# Designing a minibinder for a Klebsiella pneumoniae protein

The target is the DNA methylase adenine-specific domain-containing protein of Klebsiella pneumoniae.

Target sequence: MSDGADANAGVRDTIRREGIATVSDPACGAAGMLIAYAECLLEADINPSMHMFGSCIDIDPVAADMAFIQLSLLGIAAEVVTGNTLTMQYRRVRYTPVYYLNAFEKRLADLRRFRAMRDFCAEYRRPRK

Starting binder: MTPDERIDRFLDEDYEPLYRFLRRYPGILNDPYFKRVLDPDGPYMPSRYAAFIREIVEEVRRR

This is the structural model for those sequences.
């Protein structure tokens, strides 16, 4: 595709700056939204196994188990939680294999520190209302 | 637990659930995303994990 109108430019810019595009679905079912996001990345020639982290939660353990299996098979780094997002009662937390194999634990910790410093600098400059 | 031990444990513990899913929903074997990320010449999945998934796929196909 030649390139003046790249629908994925914002995502590429995020990945250039931060290394990882993070996606959350607080009522994920079998992870359809996360999978669709990964498909978009792959169509844009962005490796989802290296550059995507999904976080999904479902209160239904059957749905959460299906999400975990599918995300694992598709090589998507993810945190899959059985629990209630509104009450923050988390019964089970699992991580897909690519999360470990591509060092997402450390990379996300580094990203959280980066974002915290960015947000502190932005809050220091924020106009009062 | 070290990162390597955690990975080995996952590979040992999750073969059966992945196998059962692929057997029940074999359409995923023809999914363009799955085929592309599992390509042995492609740069997508870590090679050790891709080999593990290909082994499961071969076992499913034997049946």
């Amino acid at each position: 595709m030649s390139d003046g109108a790249d629908a994925n430019a914002g995502v590429r810019d995020t990945i250039r700056r931060e290394g990882i595009a993070t996606v959350s679905d607080p009522a994920c079912g079998a992870a359809g939204m996360l999978i669709a996001y990964a498909e978009c990345l792959l169509e844009a020639d962005i490796n989802p196994s290296m550059h995507m982290f999904g976080s999904c939660i479902d209160i239904d353990p059957v749905a959460a188990d299906m999400a975990f299996i599918q995300l694992s098979l598709l090589g998507i780094a993810a945190e899959v939680v059985t629990g209630n997002t509104l009450t923050m009662q988390y019964r089970r937390v699992r991580y897909t294999p690519v999360y470990y194999l591509n060092a997402f634990e450390k990379r996300l910790a580094d990203l959280r520190r980066f974002r915290a410093m960015r947000d502190f600098c932005a809050e220091y400059r924020r106009p009062r209302k | 637990m070290t990162p390597d031990e955690r990975i080995d444990r996952f590979l040992d513990e999750d073969y059966e659930p992945l196998y059962r899913f692929l057997r029940r929903y074999p359409g995923i074997l023809n999914d363009p995303y799955f085929k592309r990320v599992l390509d042995p010449d492609g740069p997508y999945m870590p090679s050790r994990y891709a080999a593990f998934i290909r082994e499961i796929v071969e076992e499913v196909r034997r049946r």

All structures and binding effects here are computed, not observed in experiments.

## Trial 1

What happens when the binder's first helix takes the swaps phenylalanine 10 to isoleucine and leucine 18 to phenylalanine?

Result: Predicted affinity is far lower, with no reliable pose. In the parent sequence, Phe10 rests on target Phe68 and Pro97, and Leu18 on target Ile69 and Leu73. Both swaps stay hydrophobic, so shape may be the problem.

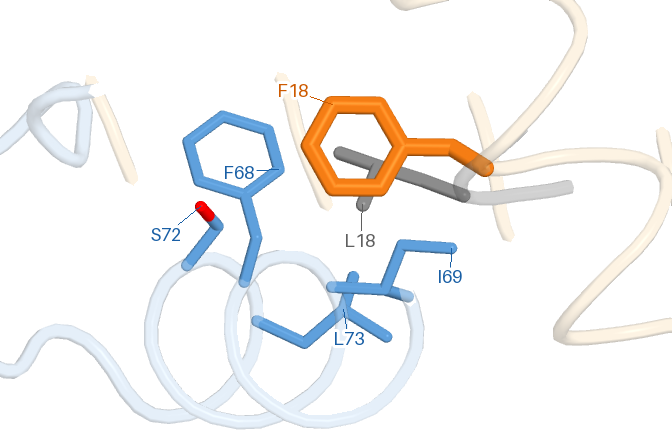
Leucine 18 to phenylalanine near target Ile69 and Leu73, with the old side chain gray, the new orange and target residues blue. The close-ups each come from a single predicted structure, whose polar contacts are dashed; the description keeps to bonds found in a majority of the models.

## Trial 2

How does the binder respond to leucine 22 to glutamine with tyrosine 44 to methionine?

Result: The modelled interface deteriorates sharply, leaving the pose uncertain. Glutamine brings a polar group where Leu22 covers target Leu73. Methionine removes the loop's Tyr44 ring, which lies against target Leu42 and Asn47.

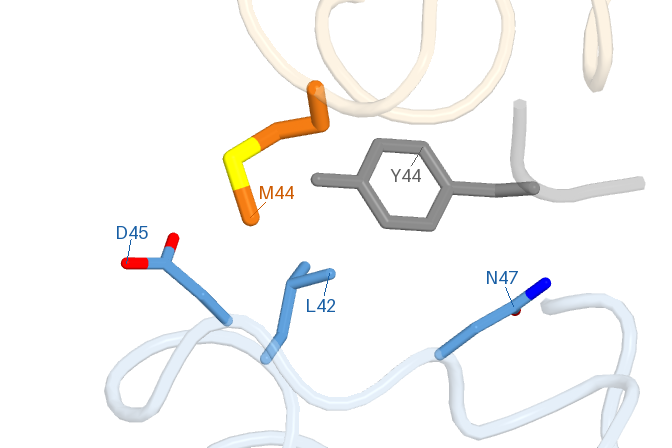
Tyrosine 44 to methionine, overlaid on the parent's pose, near target Leu42 and Asn47.

## Trial 3

What follows from arginine 6 to leucine, phenylalanine 21 to tryptophan, tyrosine 44 to threonine and methionine 45 to tryptophan?

Result: A large predicted loss, without a dependable placement. Phe21 ordinarily fits against target Met66, Ile69, Gln70 and Leu73, and Met45 against target Leu74 and Gly75. Tryptophan might crowd either site, though the other swaps could contribute.

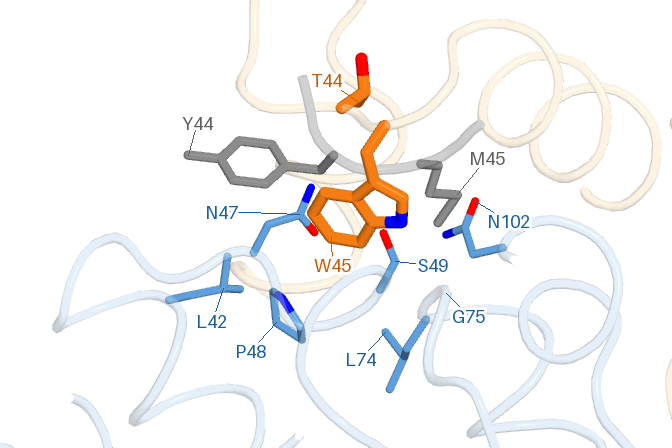
Methionine 45 to tryptophan and tyrosine 44 to threonine near target Asn47, Leu74 and Gly75.

## Trial 4

What about isoleucine 7 to tryptophan with tyrosine 44 to asparagine?

Result: Predicted affinity is much lower, and the docking is unresolved. A bulky ring may not fit where Ile7 meets target Tyr100 and Leu101, while asparagine offers target Leu42 little nonpolar surface.

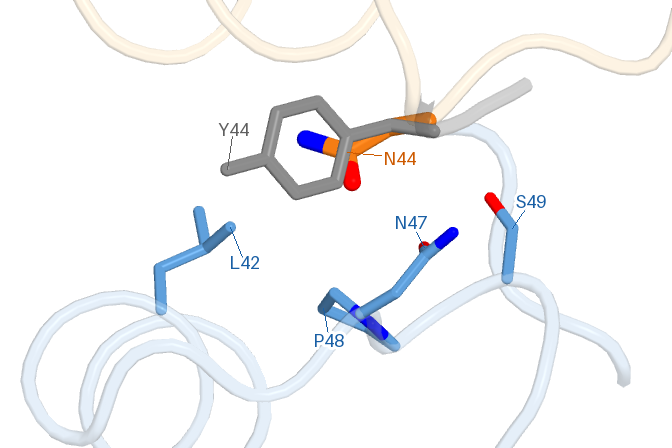
Tyrosine 44 to asparagine near target Leu42 and Asn47.

## Trial 5

What is the effect of tyrosine 33 to tryptophan and tyrosine 44 to leucine?

Result: The modelled interface deteriorates. Trp33, in the third helix, reaches target Ile35 and Ile76 but gives up target Pro48 and tyrosine's hydrogen bond to the target's Leu74 backbone. Binder residues 36 and 44 both leave target Leu42, and Arg36 loses its salt bridge to target Asp45. These losses may outweigh the new packing.

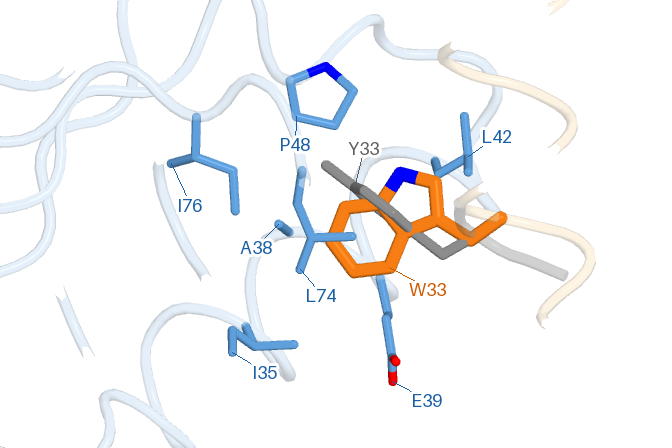
Tyrosine 33 to tryptophan near target Ile35, Leu42, Leu74 and Ile76.

## Trial 6

What comes of isoleucine 7 to proline, leucine 18 to proline, phenylalanine 21 to tyrosine and tyrosine 44 to histidine?

Result: The predicted loss is severe, and no credible pose emerges. Proline cannot donate a backbone hydrogen bond, so it plausibly distorts the first helix, which carries much of the hydrophobic interface.

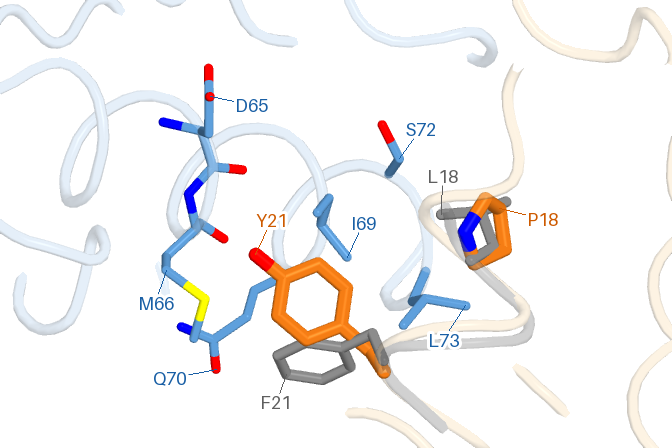
Phenylalanine 21 to tyrosine and leucine 18 to proline, overlaid on the parent's pose, near target Ile69 and Leu73.

## Trial 7

How does phenylalanine 10 to isoleucine fare alongside isoleucine 28 to phenylalanine?

Result: The modelled interface improves, and this becomes the parent sequence. In the second helix, Ile28 only grazes target Leu73 and Leu74, whereas Phe28 packs against both and target Gln70, perhaps filling spare room. Residue 10 moves from target Phe68 and Pro97 to Tyr100, while binder Leu11 picks up Pro97. Ile10 is evidently tolerated here, casting suspicion on Phe18 in trial 1.

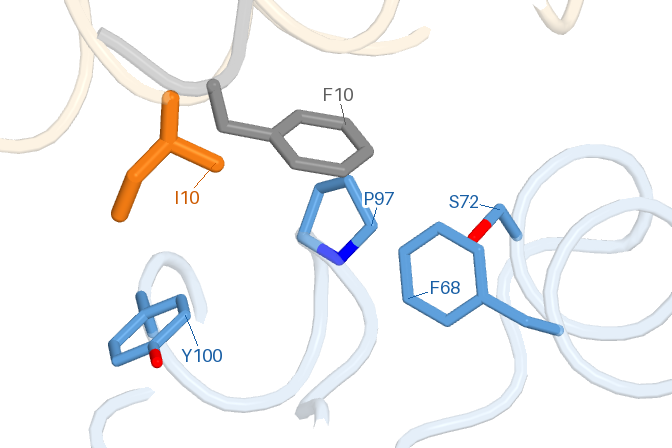
Phenylalanine 10 to isoleucine near target Phe68, Pro97 and Tyr100.

## Trial 8

What do isoleucine 7 to tyrosine and arginine 36 to glutamate do?

Result: Predicted affinity is far lower, with no trustworthy pose. Arg36 pairs with target Asp45, which glutamate would be expected to repel. Tyrosine also adds bulk where Ile7 touches target Leu101.

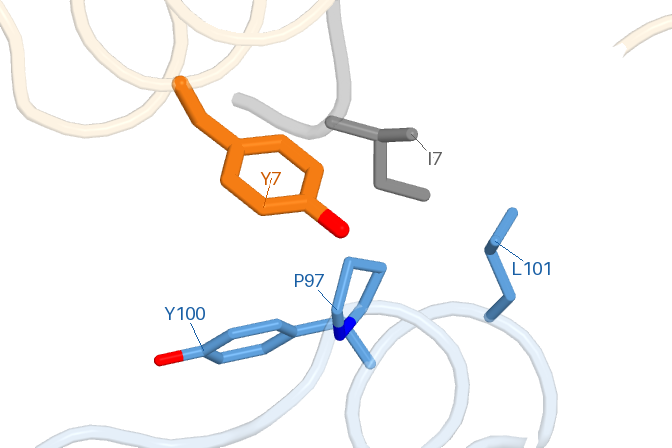
Isoleucine 7 to tyrosine, overlaid on the parent's pose, near target Tyr100 and Leu101.

## Trial 9

What happens with arginine 6 to lysine, leucine 11 to methionine, leucine 18 to phenylalanine and isoleucine 53 to tyrosine?

Result: The modelled interface deteriorates greatly, and the binder shifts. Despite keeping its charge, Lys6 loses arginine's packing on target Tyr100 and salt bridge to target Glu105. Met11 lets go of target Pro97, and Phe18 keeps target Leu73 but not Ile69. Tyr53, like isoleucine, only brushes target Leu73.

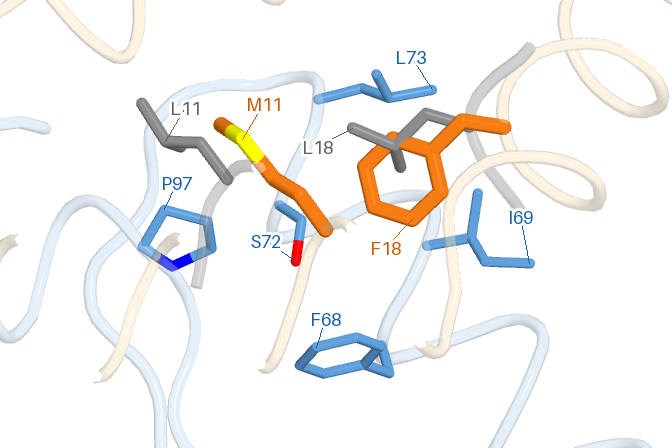
Leucine 18 to phenylalanine and leucine 11 to methionine near target Ile69, Leu73 and Pro97.

## Trial 10

What about leucine 18 to methionine, phenylalanine 28 to aspartate, arginine 36 to methionine and isoleucine 53 to tryptophan?

Result: A heavy predicted loss, with the binder's position in doubt. Aspartate puts a charge where Phe28 covers target Leu73 and Leu74, and Met36 cannot form a salt bridge. Both are plausible causes, but neither is isolated.

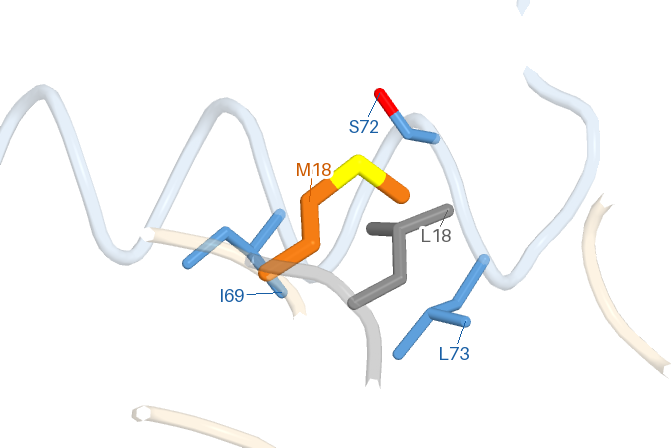
Leucine 18 to methionine near target Ile69, Ser72 and Leu73.

## Trial 11

How do the loop swaps glycine 42 to serine and tyrosine 44 to leucine fare?

Result: Predicted affinity is higher, and both swaps enter the parent sequence. Leu44 keeps its packing and backbone hydrogen bond with target Asn47 but drops target Leu42 and Ser49. Binder residue 42 has no lasting target contact before or after. The contacts do not explain the gain, though serine might stiffen the loop.

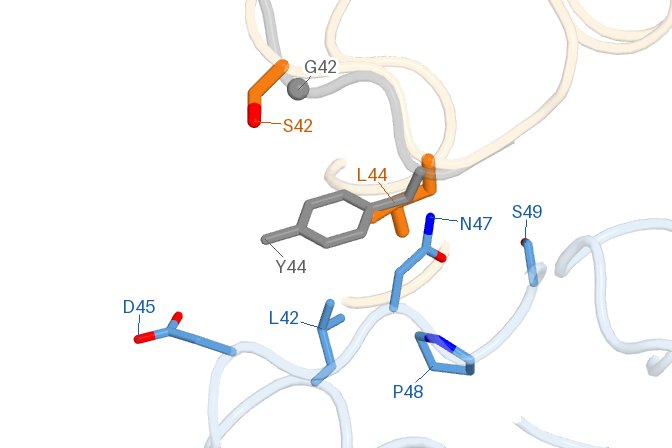
Tyrosine 44 to leucine and glycine 42 to serine near target Leu42 and Asn47.

## Trial 12

What follows from tyrosine 19 to phenylalanine and valine 37 to isoleucine?

Result: The predicted loss is large, and the pose becomes unreliable. Tyr19 has no persistent target contact, while Val37 touches target Leu74. Isoleucine may overfill that spot, but the cause is unclear.

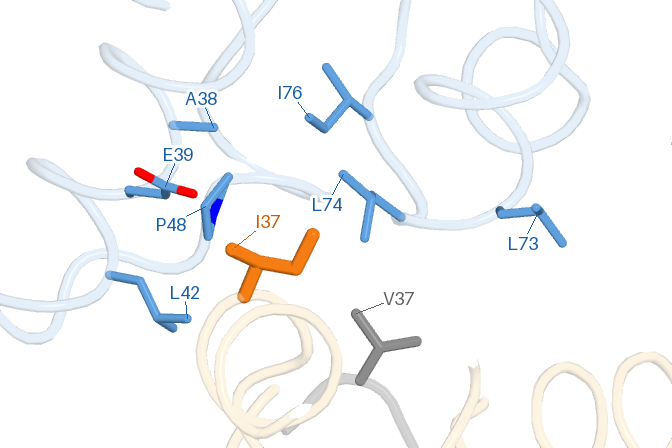
Valine 37 to isoleucine, overlaid on the parent's pose, near target Leu42 and Leu74.

## Trial 13

What comes of isoleucine 7 to glutamine with proline 46 to leucine?

Result: The modelled interface deteriorates badly, without a convincing pose. Ile7 and Pro46 both lean on target Leu101, and Pro46 also on target Asn102. Added polarity and a looser loop could each undermine this packing.

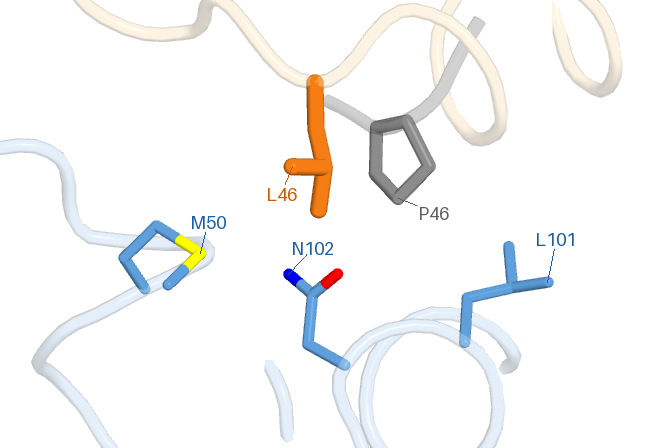
Proline 46 to leucine near target Leu101 and Asn102.

## Trial 14

What is the effect of aspartate 14 to valine, arginine 24 to glutamate, tyrosine 33 to phenylalanine and aspartate 41 to glutamate?

Result: A predicted gain, giving a new parent sequence. Val14 replaces a charge beside target Phe68 with nonpolar surface and also reaches target Pro97. Phe33 keeps target Ala38, Glu39, Leu42 and Leu74 and adds Pro48. Residues 24 and 41 make no stable target contact. Better hydrophobic matching is a likely explanation, though no single swap can be credited.

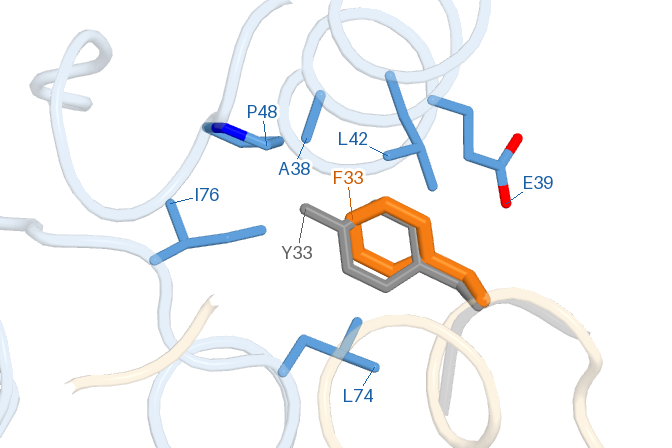
Tyrosine 33 to phenylalanine near target Ala38, Leu42, Pro48 and Leu74.

## Trial 15

What do isoleucine 7 to threonine and leucine 44 to glutamate do?

Result: Predicted affinity is lower. The smaller Thr7 retains target Leu101 but loses Tyr100. Glu44 still touches target Asn47, now without the backbone hydrogen bond, and binder Met45 leaves target Leu74.

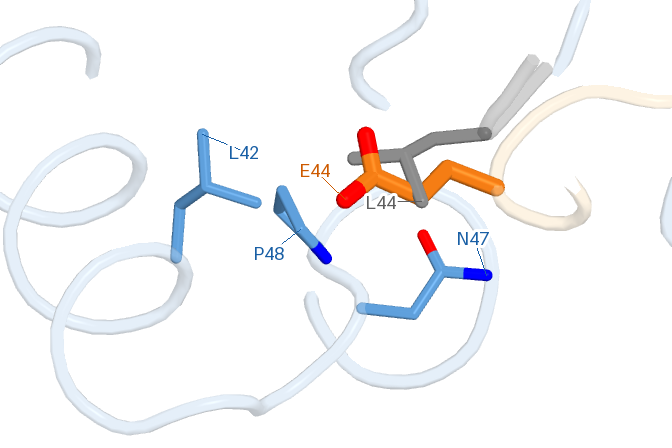
Leucine 44 to glutamate near target Leu42, Asn47 and Pro48.

## Trial 16

How does the binder respond to leucine 44 to tyrosine and isoleucine 53 to leucine?

Result: Predicted affinity is essentially unchanged, so the parent sequence stays. Tyr44 spreads over target Leu42, Pro48, Ser49 and Gly75 and hydrogen-bonds to the target's Leu74 backbone. Leu53 settles against target Leu73. However, binder Phe33 loses target Pro48 and Arg36 loses target Leu42, possibly offsetting the additions.

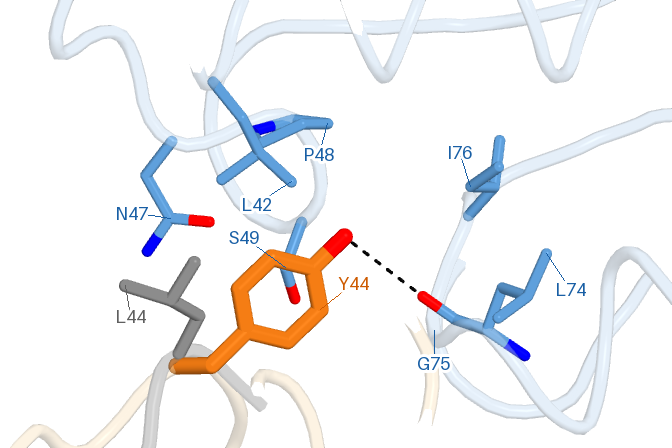
Leucine 44 to tyrosine near target Leu42, Asn47, Pro48 and Leu74.

## Trial 17

What happens with valine 14 to threonine, leucine 18 to alanine, phenylalanine 21 to leucine and arginine 36 to aspartate?

Result: The modelled interface deteriorates steeply. Thr14 only skims target Phe68 and Pro97, Ala18 loses target Ile69 and Ser72, and Asp36 hardly reaches target Leu42. Leu21 keeps phenylalanine's partners. Thinner hydrophobic packing probably contributes.

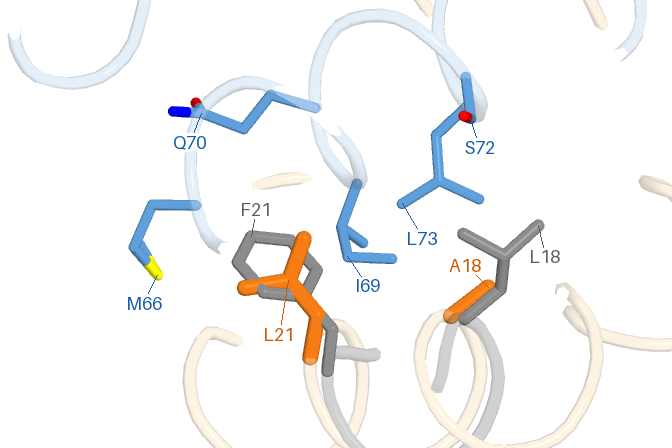
Phenylalanine 21 to leucine and leucine 18 to alanine near target Met66, Ile69 and Leu73.

## What the predictions favor

The best design comes from trial 14 and includes the swaps from trials 7 and 11. Its modelled interface is confident and far better than the starting one.

Final binder: MTPDERIDRILDEVYEPLYRFLREYPGFLNDPFFKRVLDPESPLMPSRYAAFIREIVEEVRRR

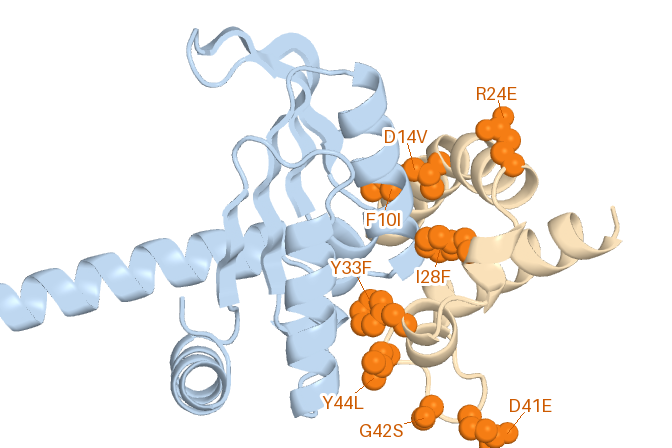
The final complex, with the target pale blue, the binder pale orange and changed side chains as orange spheres.

The predictions favor hydrophobic cover over target Ile69, Leu73 and Leu74, shared among binder Leu18, Phe21, Leu22, Phe28, Phe34, Val37 and Met45. Around target Phe68, Pro97, Tyr100 and Leu101, they favor compact nonpolar side chains (Ile7, Ile10, Val14 and Pro46), together with Tyr49, which also hydrogen-bonds to the target's Ser72 backbone.

At the edges, they favor binder Arg6 pairing with target Glu105, and Phe33 and Arg36 against target Leu42. Binder position 44 accepts leucine or tyrosine, both keeping the backbone hydrogen bond to target Asn47.

Since swaps come in groups, the cautions are inferences. Avoid prolines at binder positions 7 and 18, polar groups on the hydrophobic face, aromatic bulk at 7 or 18, and acidic residues at 36.